# Substitutions in a minibinder against a Polyangium TIR domain protein

The target is a Toll/interleukin-1 receptor (TIR) domain-containing protein from Polyangium.

Target sequence: MNAPLDIFISYSHTDEAYRVELEKHLSLLRRSGAIRSWHDRQIGAGDEWKRAIDGNLNQAAIILLLVSADFVASEYCYDIELKRAMERRAAGEAVVIPIILRQCDGWQNTPFGAVQALPRDGKPIKSWADPDEAWTDVARGIRRVVEKLRAP

Starting binder sequence: SLSPAEREANRLLSKIIELLKKGLKSPENVKAFLALVKKFKVAIEKAKKEARSKESKKLAKNFSPLYKHIDDIAKRRQ

A model of the two together, with the target as the first chain:
Amino acid sequence: MNAPLDIFISYSHTDEAYRVELEKHLSLLRRSGAIRSWHDRQIGAGDEWKRAIDGNLNQAAIILLLVSADFVASEYCYDIELKRAMERRAAGEAVVIPIILRQCDGWQNTPFGAVQALPRDGKPIKSWADPDEAWTDVARGIRRVVEKLRAP
Amino acid sequence: SLSPAEREANRLLSKIIELLKKGLKSPENVKAFLALVKKFKVAIEKAKKEARSKESKKLAKNFSPLYKHIDDIAKRRQ
């Protein structure tokens, strides 16, 4: 029983480089078949309509929020994707994991402000002297969630 | 497979998302967004009425939460 867990990554277009780095650090989880990200999903003929953006947000087991000032400022990210993600979290349908990319004043007052964030202690990726250490910490945190969700 | 109403709702949602991602920076973009939201509401209601399978009912159910948030943006922009 080892079907991959679907992961949806919510991020502002401005943070595309951060999304790319995250994907690199999730490679072992992806190669092991533990996870399948939005960008890696195979869409069979006749199924592409069911796997539109709304389908991935509404079906993923794990929702990663790449938090930055640009994320919070985006009506699409903040008012659509975040709000839906938190509804699914409250319903027990998904695990929501905020990943703090860059310092963003006021995020503690958001719906996800009480959710345990990554990297450790909520230290923004950008504030780490070694970005690879920051992403390694993020990947370890995600792995712990994946292992917990896949446990018999 | 999707019903015609579900296909239309999904198409309209994609257009709405595309506009929101660009940002509603002009009166023309706001007007286009509002028109799409009105059509999206109609398509969702039709899809709900026509849902027969468990899969179709699940998909139609997923549109309602997204519509609510989209509608909230639309109300702010009117």
């Amino acid at each position: 029983m080892n079907a991959p867990l679907d992961i949806f990554i919510s991020y502002s277009h401005t943070d595309e480089a951060y999304r790319v780095e995250l994907e690199k650090h999730l490679s072992l989880l992806r190669r092991s078949g533990a996870i399948r990200s939005w960008h890696d999903r195979q869409i069979g003929a006749g199924d592409e309509w069911k796997r539109a953006i709304d389908g991935n947000l509404n079906q993923a087991a794990i929702i990663l929020l790449l938090v930055s000032a640009d994320f919070v400022a985006s009506e699409y990210c903040y008012d659509i994707e975040l709000k839906r993600a938190m509804e699914r979290r409250a319903a027990g349908e998904a695990v929501v994991i905020p990943i703090i990319l860059r310092q963003c004043d006021g995020w503690q007052n958001t719906p996800f402000g009480a959710v345990q964030a990554l990297p450790r202690d909520g230290k923004p990726i950008k504030s780490w002297a070694d970005p690879d250490e920051a992403w390694t910490d993020v990947a370890r945190g995600i792995r712990r969630v994946v292992e917990k969700l896949r446990a018999p | 497979s999707l019903s015609p109403a579900e296909r239309e709702a999904n198409r309209l949602l994609s257009k709405i998302i595309e506009l929101l991602k660009k940002g509603l920076k002009s009166p023309e973009n706001v007007k286009a967004f509002l028109a799409l939201v009105k059509k999206f509401k109609v398509a969702i209601e039709k899809a709900k009425k026509e849902a027969r399978s468990k899969e179709s009912k699940k998909l139609a159910k997923n549109f309602s939460p997204l519509y609510k948030h989209i509608d909230d943006i639309a109300k702010r922009r009117q």

All structures and binding outcomes here are computed predictions, and none is measured in the laboratory.

## Step 1: H69E

Does H69E hurt predicted binding relative to the reference, the best design so far and for now the starting binder? Yes, severely. Binder H69, in helix 3, rests against target I80 and K83 and hydrogen-bonds to target E87. With glutamate, the model finds no reliable complex, plausibly because its negative charge repels E87 and suits nonpolar I80 poorly.

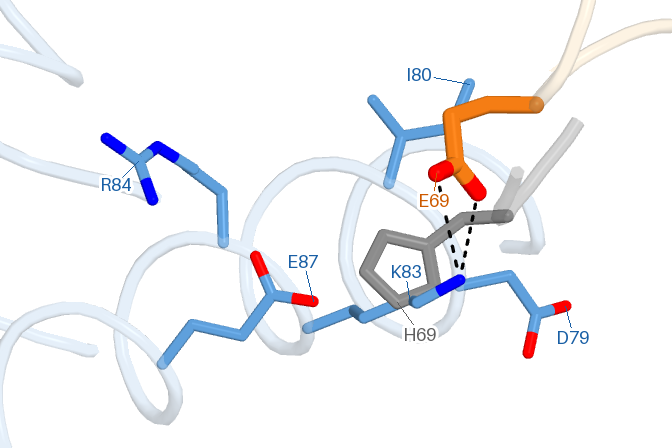
H69E with target D79, I80, K83, R84 and E87; the old side chain is gray, the new one orange and target residues blue. Here and below, any dashes link polar atoms that lie close in one sampled model; the description keeps to bonds found in a majority of the models.

## Step 2: L20W/F63G

Could L20W/F63G weaken the interaction? Yes, it is predicted to weaken it greatly, leaving the binder's placement uncertain. In the reference, L20 in helix 1 leans on target Y76, while F63 in helix 3 grazes target D54. Tryptophan may be too bulky, or glycine may destabilize its helix; the two effects cannot be separated.

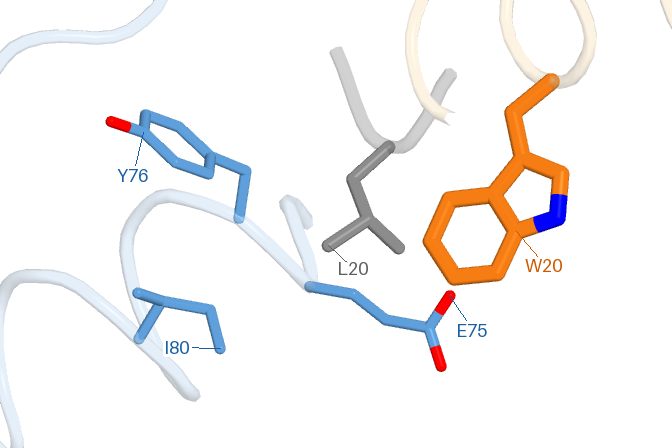
L20W, overlaid on the reference pose, with target E75, Y76 and I80.

## Step 3: N10Y/P65M

Does N10Y/P65M tend to improve or spoil predicted binding? It seems to do neither, so the reference stands. Binder position 10, in helix 1, trades a hydrogen bond to the backbone of target W49 for packing and a hydrogen bond with target D54. In helix 3, M65 meets target R84 as proline does. The binder shifts without a net gain.

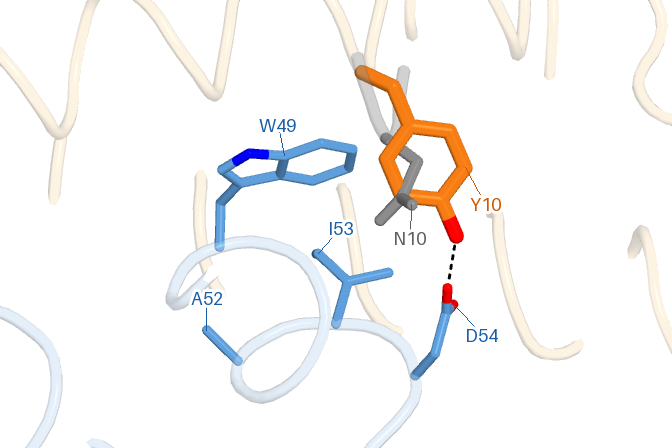
N10Y with target W49, A52, I53 and D54.

## Step 4: R7W/I17M

How does R7W/I17M change predicted affinity? It probably leaves it unchanged, and neither substitution is kept. In binder helix 1, W7 reaches target W49, whereas arginine has no lasting partner, and M17 adds target I80 to its Y76 contact. Binder N10 and L20 also gain packing, and N62 switches from target N58 to D54. Extra contacts evidently need not make a better design.

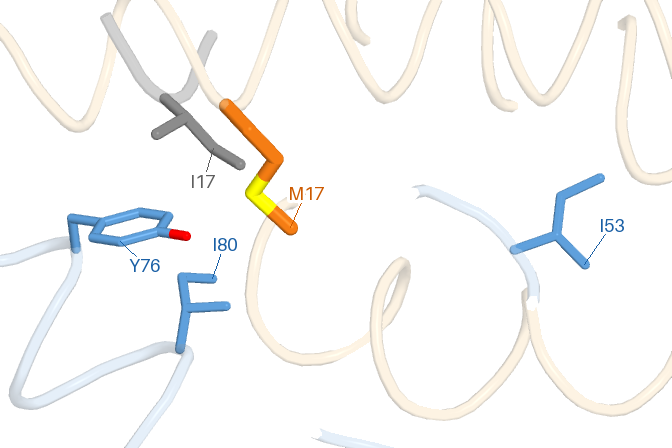
I17M with target I53, Y76 and I80.

## Step 5: E55W/P65K

Might the E55W/P65K variant be expected to bind more poorly? Yes, far poorer binding is expected, with no dependable docking. In the reference's helix 3, E55 makes no stable target contact and P65 lies against target R84. Lysine could repel that arginine, though tryptophan at 55 may also contribute.

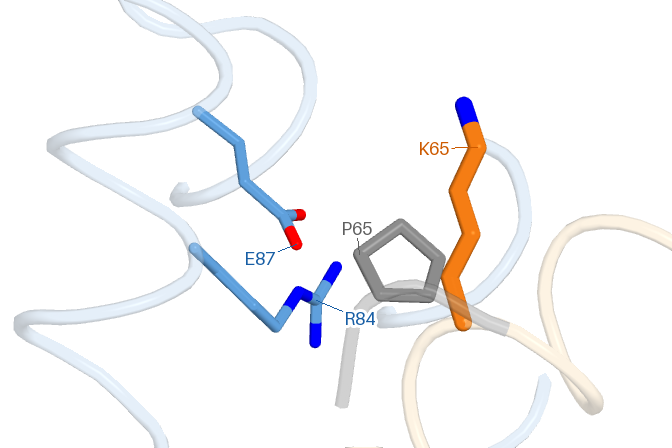
P65K with target R84 and E87.

## Step 6: P65Q/I73M

Does P65Q/I73M hurt predicted binding? Yes, it does. Binder Q65 adds a hydrogen bond to target R84, and M73, further along helix 3, keeps isoleucine's contacts with target E75, D79 and I80. However, binder H69 leaves target I80, and binder R76 loses its salt bridge to target E75. These neighboring losses may outweigh the new bond.

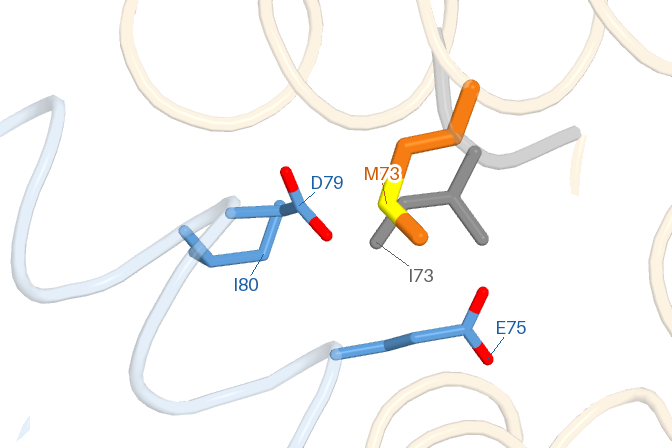
I73M with target E75, D79 and I80.

## Step 7: H69L/I73V

Could H69L/I73V weaken the interaction? Unlikely; it is predicted to strengthen it, and this variant becomes the reference. Binder L69 gives up histidine's hydrogen bond but lies against target R84 and E87 as well as I80 and K83. The smaller binder V73 retains only target D79. Leucine plausibly suits a patch formed by I80 and the carbon stems of its charged neighbors, although neither substitution is tested alone.

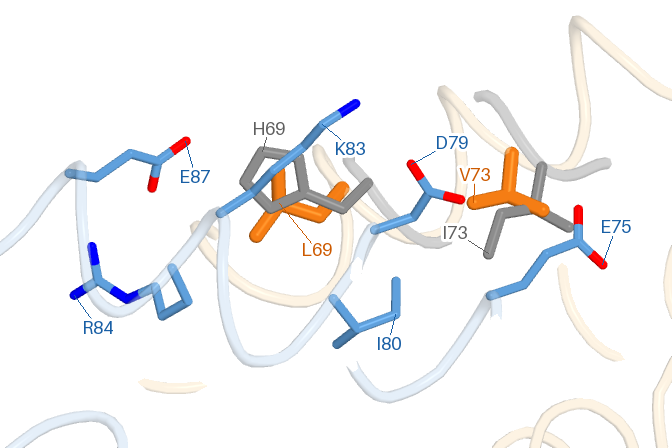
H69L/I73V with target E75, D79, I80, K83, R84 and E87.

## Step 8: K21Y/R76N

Is K21Y/R76N predicted to improve or spoil binding? It spoils it badly, and no convincing complex emerges. In the reference, K21 in helix 1 contacts target Y76, and R76 in helix 3 forms salt bridges with target E75 and D79. Short, neutral asparagine cannot replace those bridges, a likely cost, though tyrosine at 21 could also interfere.

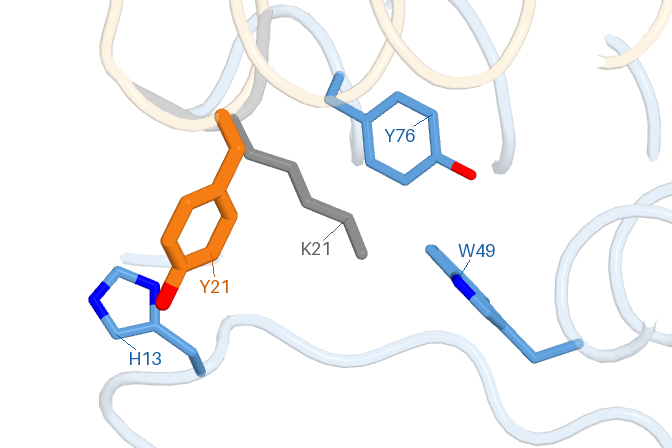
K21Y, overlaid on the reference pose, with target H13, W49 and Y76.

## Step 9: L59Q/I70W

How does L59Q/I70W change predicted affinity? It probably lowers it sharply, and the binder has no settled position. In the reference, these helix 3 residues only skim the target, L59 at target D54 and I70 at target I80. Such light contacts explain little; a polar or oversized replacement may disturb packing between the binder's own helices.

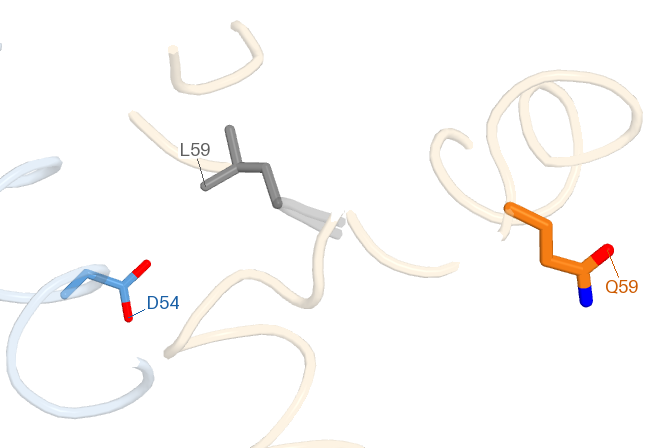
L59Q, overlaid on the reference pose, with target D54.

## Step 10: L20I/L66I

Might the L20I/L66I variant bind more poorly? Yes, poorer binding is expected. Binder position 20 keeps target Y76 but exchanges I80 for E75. In helix 3, binder L66 brushes target D54, L57, N58, I80 and R84, whereas I66 settles on R84 alone. Binder L2 gains target K50 without making up the difference. Isoleucine branches closer to the backbone and may fit less well at one or both sites.

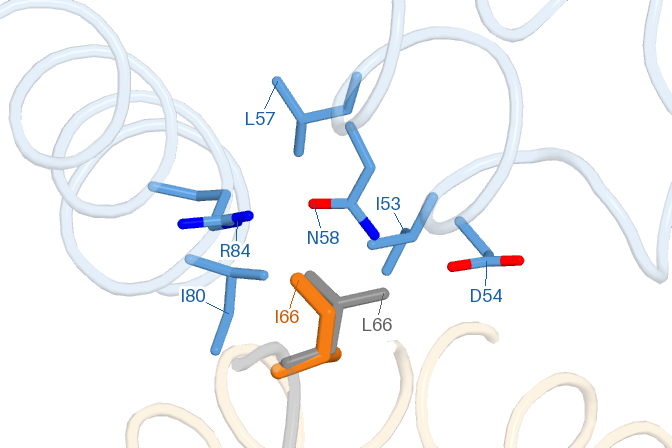
L66I with target I53, D54, L57, N58, I80 and R84.

## Step 11: L20I/V73I

Does L20I/V73I hurt predicted binding? No, it is essentially unchanged, and the reference stays. Binder I20 again trades target I80 for E75, while binder I73 regains I80 alongside D79 and binder L13 picks up target I53. Unless effects cancel here, this points to L66I as the liability in step 10 and H69L as the benefit in step 7.

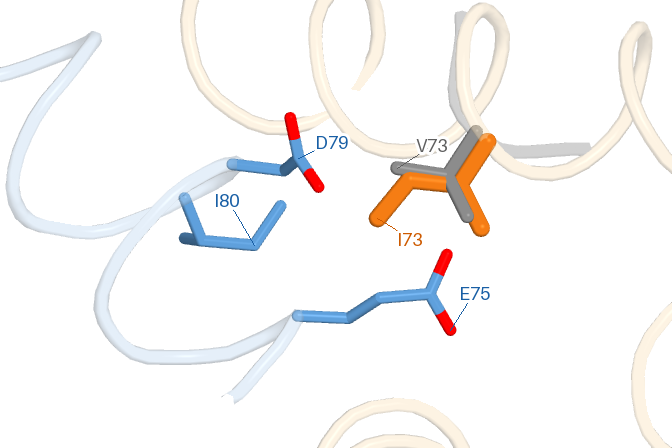
V73I with target E75, D79 and I80.

## Step 12: F63R

Could F63R weaken the interaction? Yes, a much weaker interaction is predicted, with no trustworthy bound arrangement. Binder F63 has no persistent target contact in the reference, so lost contacts do not explain this. The ring may support the binder's hydrophobic core, which would also fit the result with glycine in step 2.

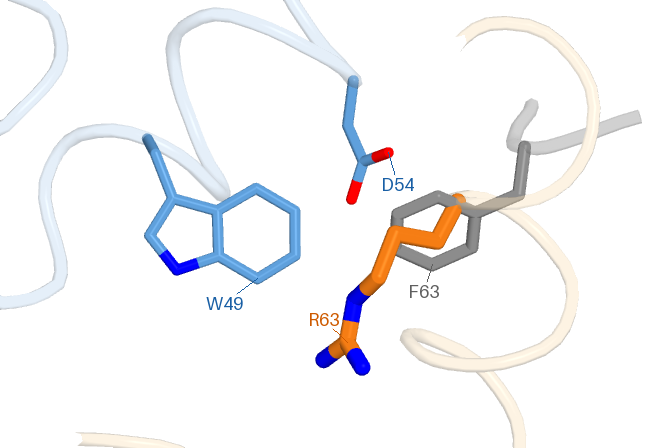
F63R with target W49 and D54.

## Step 13: L24E/L66Y

Does L24E/L66Y tend to improve or spoil predicted binding? Apparently neither, and it is not carried forward. Binder loop position 24 loses a faint contact with target E75. Binder Y66 replaces leucine's glancing contacts with packing against target I53, L57, N58 and I80 and a hydrogen bond to N58. Binder L13 gains target I53, and binder K25 forms a salt bridge with target E75. There seems to be room for a ring at 66, without clear benefit.

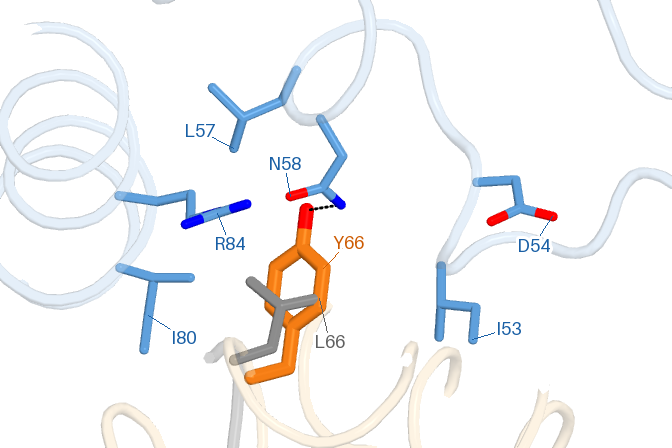
L66Y with target I53, D54, L57, N58, I80 and R84.

## Step 14: L13K/L69Q

How does L13K/L69Q change predicted affinity? It probably lowers it greatly, and the model cannot place the binder reliably. In the reference, L13 in helix 1 touches target D54, and L69 covers target I80, K83, R84 and E87. Polar glutamine may cover that patch poorly, as suspected for glutamate, but lysine at 13 could share the blame.

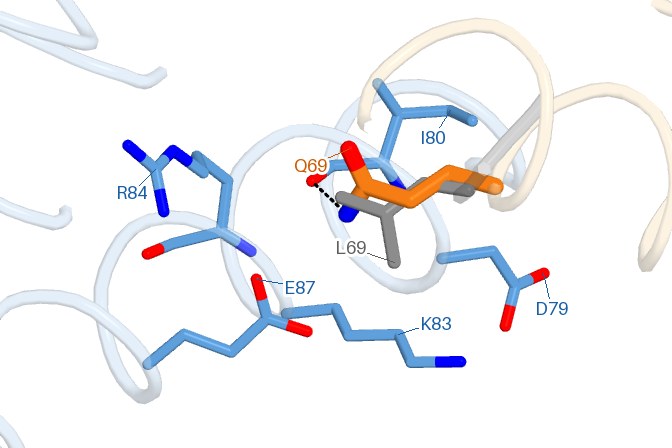
L69Q with target D79, I80, K83, R84 and E87.

## Step 15: E18D/R77Y

Might the E18D/R77Y variant bind more poorly? No; it is expected to bind better and becomes the reference. Binder position 18, in helix 1, has no steady target partner before or after. At the end of helix 3, Y77 replaces arginine's salt bridge to target E75 with a hydrogen bond and packing. Tyrosine's combination of ring and hydroxyl is the likelier cause, though its effect is not isolated.

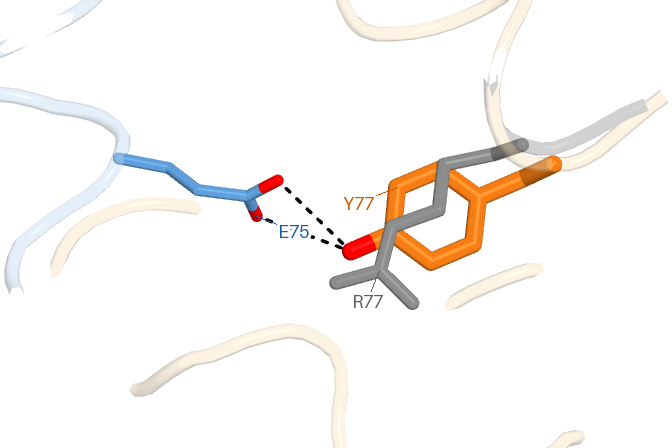
R77Y with target E75.

## Step 16: L69R/R76H

Does L69R/R76H hurt predicted binding? Yes, by a wide margin. Binder R69 keeps leucine's contacts with target I80, K83 and R84 and adds a salt bridge to E87. Binder H76, however, disengages, losing the bridges to target E75 and D79. Together with step 8, this suggests that R76 matters despite its closeness to positively charged target K83, although a charge at 69 may also be costly.

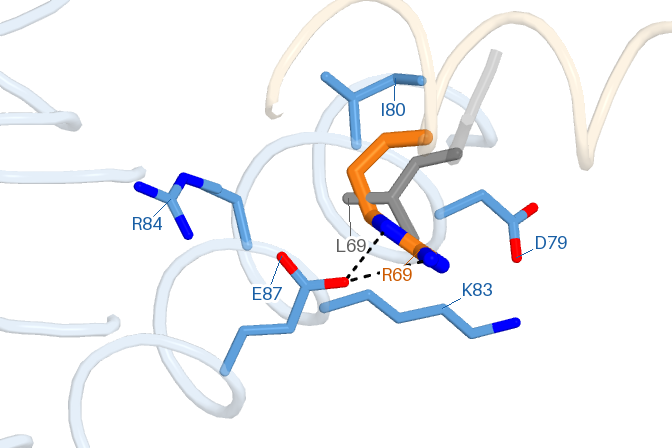
L69R with target D79, I80, K83, R84 and E87.

## Step 17: L13P/I17V

Could L13P/I17V weaken the interaction? Yes, a large loss is predicted. Binder position 13 moves from a marginal contact with target D54 onto A52, the shorter V17 keeps target Y76 but loses I53, and binder P65 leaves target R84. Proline lacks a backbone hydrogen-bond donor and may distort helix 1, adding to any cost of the lost packing.

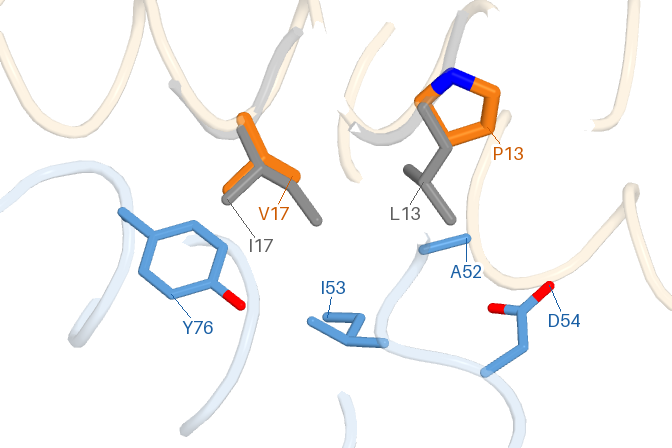
L13P/I17V with target A52, I53, D54 and Y76.

## Step 18: P65A

Is P65A predicted to improve or spoil binding? It improves it, and the variant becomes the reference. Binder A65 sits against target R84 just as proline does, so contacts do not explain the gain. Alanine may steady helix 3 while staying small. The longer methionine, lysine and glutamine bring no gain here, though each comes with another substitution.

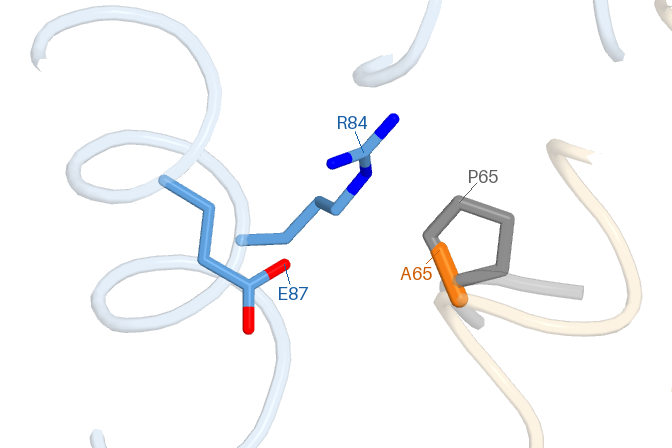
P65A with target R84 and E87.

## The design with E18D/P65A/H69L/I73V/R77Y

The best design overall carries these substitutions and is predicted to bind far better than the starting binder.

Final sequence: SLSPAEREANRLLSKIIDLLKKGLKSPENVKAFLALVKKFKVAIEKAKKEARSKESKKLAKNFSALYKLIDDVAKRYQ

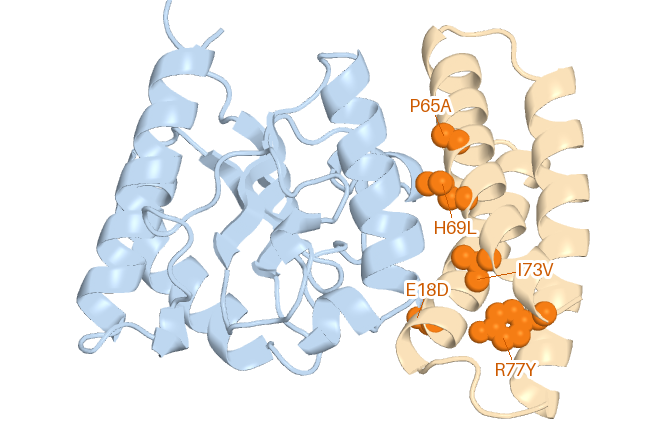
The whole final complex, with the target pale blue, the binder pale orange and side chains that differ from the start as orange spheres.

On binder helix 3, the predictions favor leucine at 69 against target I80, K83, R84 and E87, with a small alanine at 65 and leucine at 66 beside target R84. The target's acidic E75 and D79 are best met by arginine at 76, tyrosine at 77 and valine or isoleucine at 73. Most of these preferences are inferred from paired substitutions.

On binder helix 1, the favored design keeps nonpolar I17 and L20 around target Y76, joined by K21, which also forms a salt bridge with target D40. Binder N10, L59 and F63 gather on target I53, while binder L2 meets target W49 and binder N62 meets target N58.

The predictions argue most directly against glutamate at binder position 69 and arginine at 63. Less directly, they discourage removing the arginine at 76, placing lysine beside target R84, putting glycine at 63 or proline at 13, and making the nonpolar positions 13, 59 and 69 polar.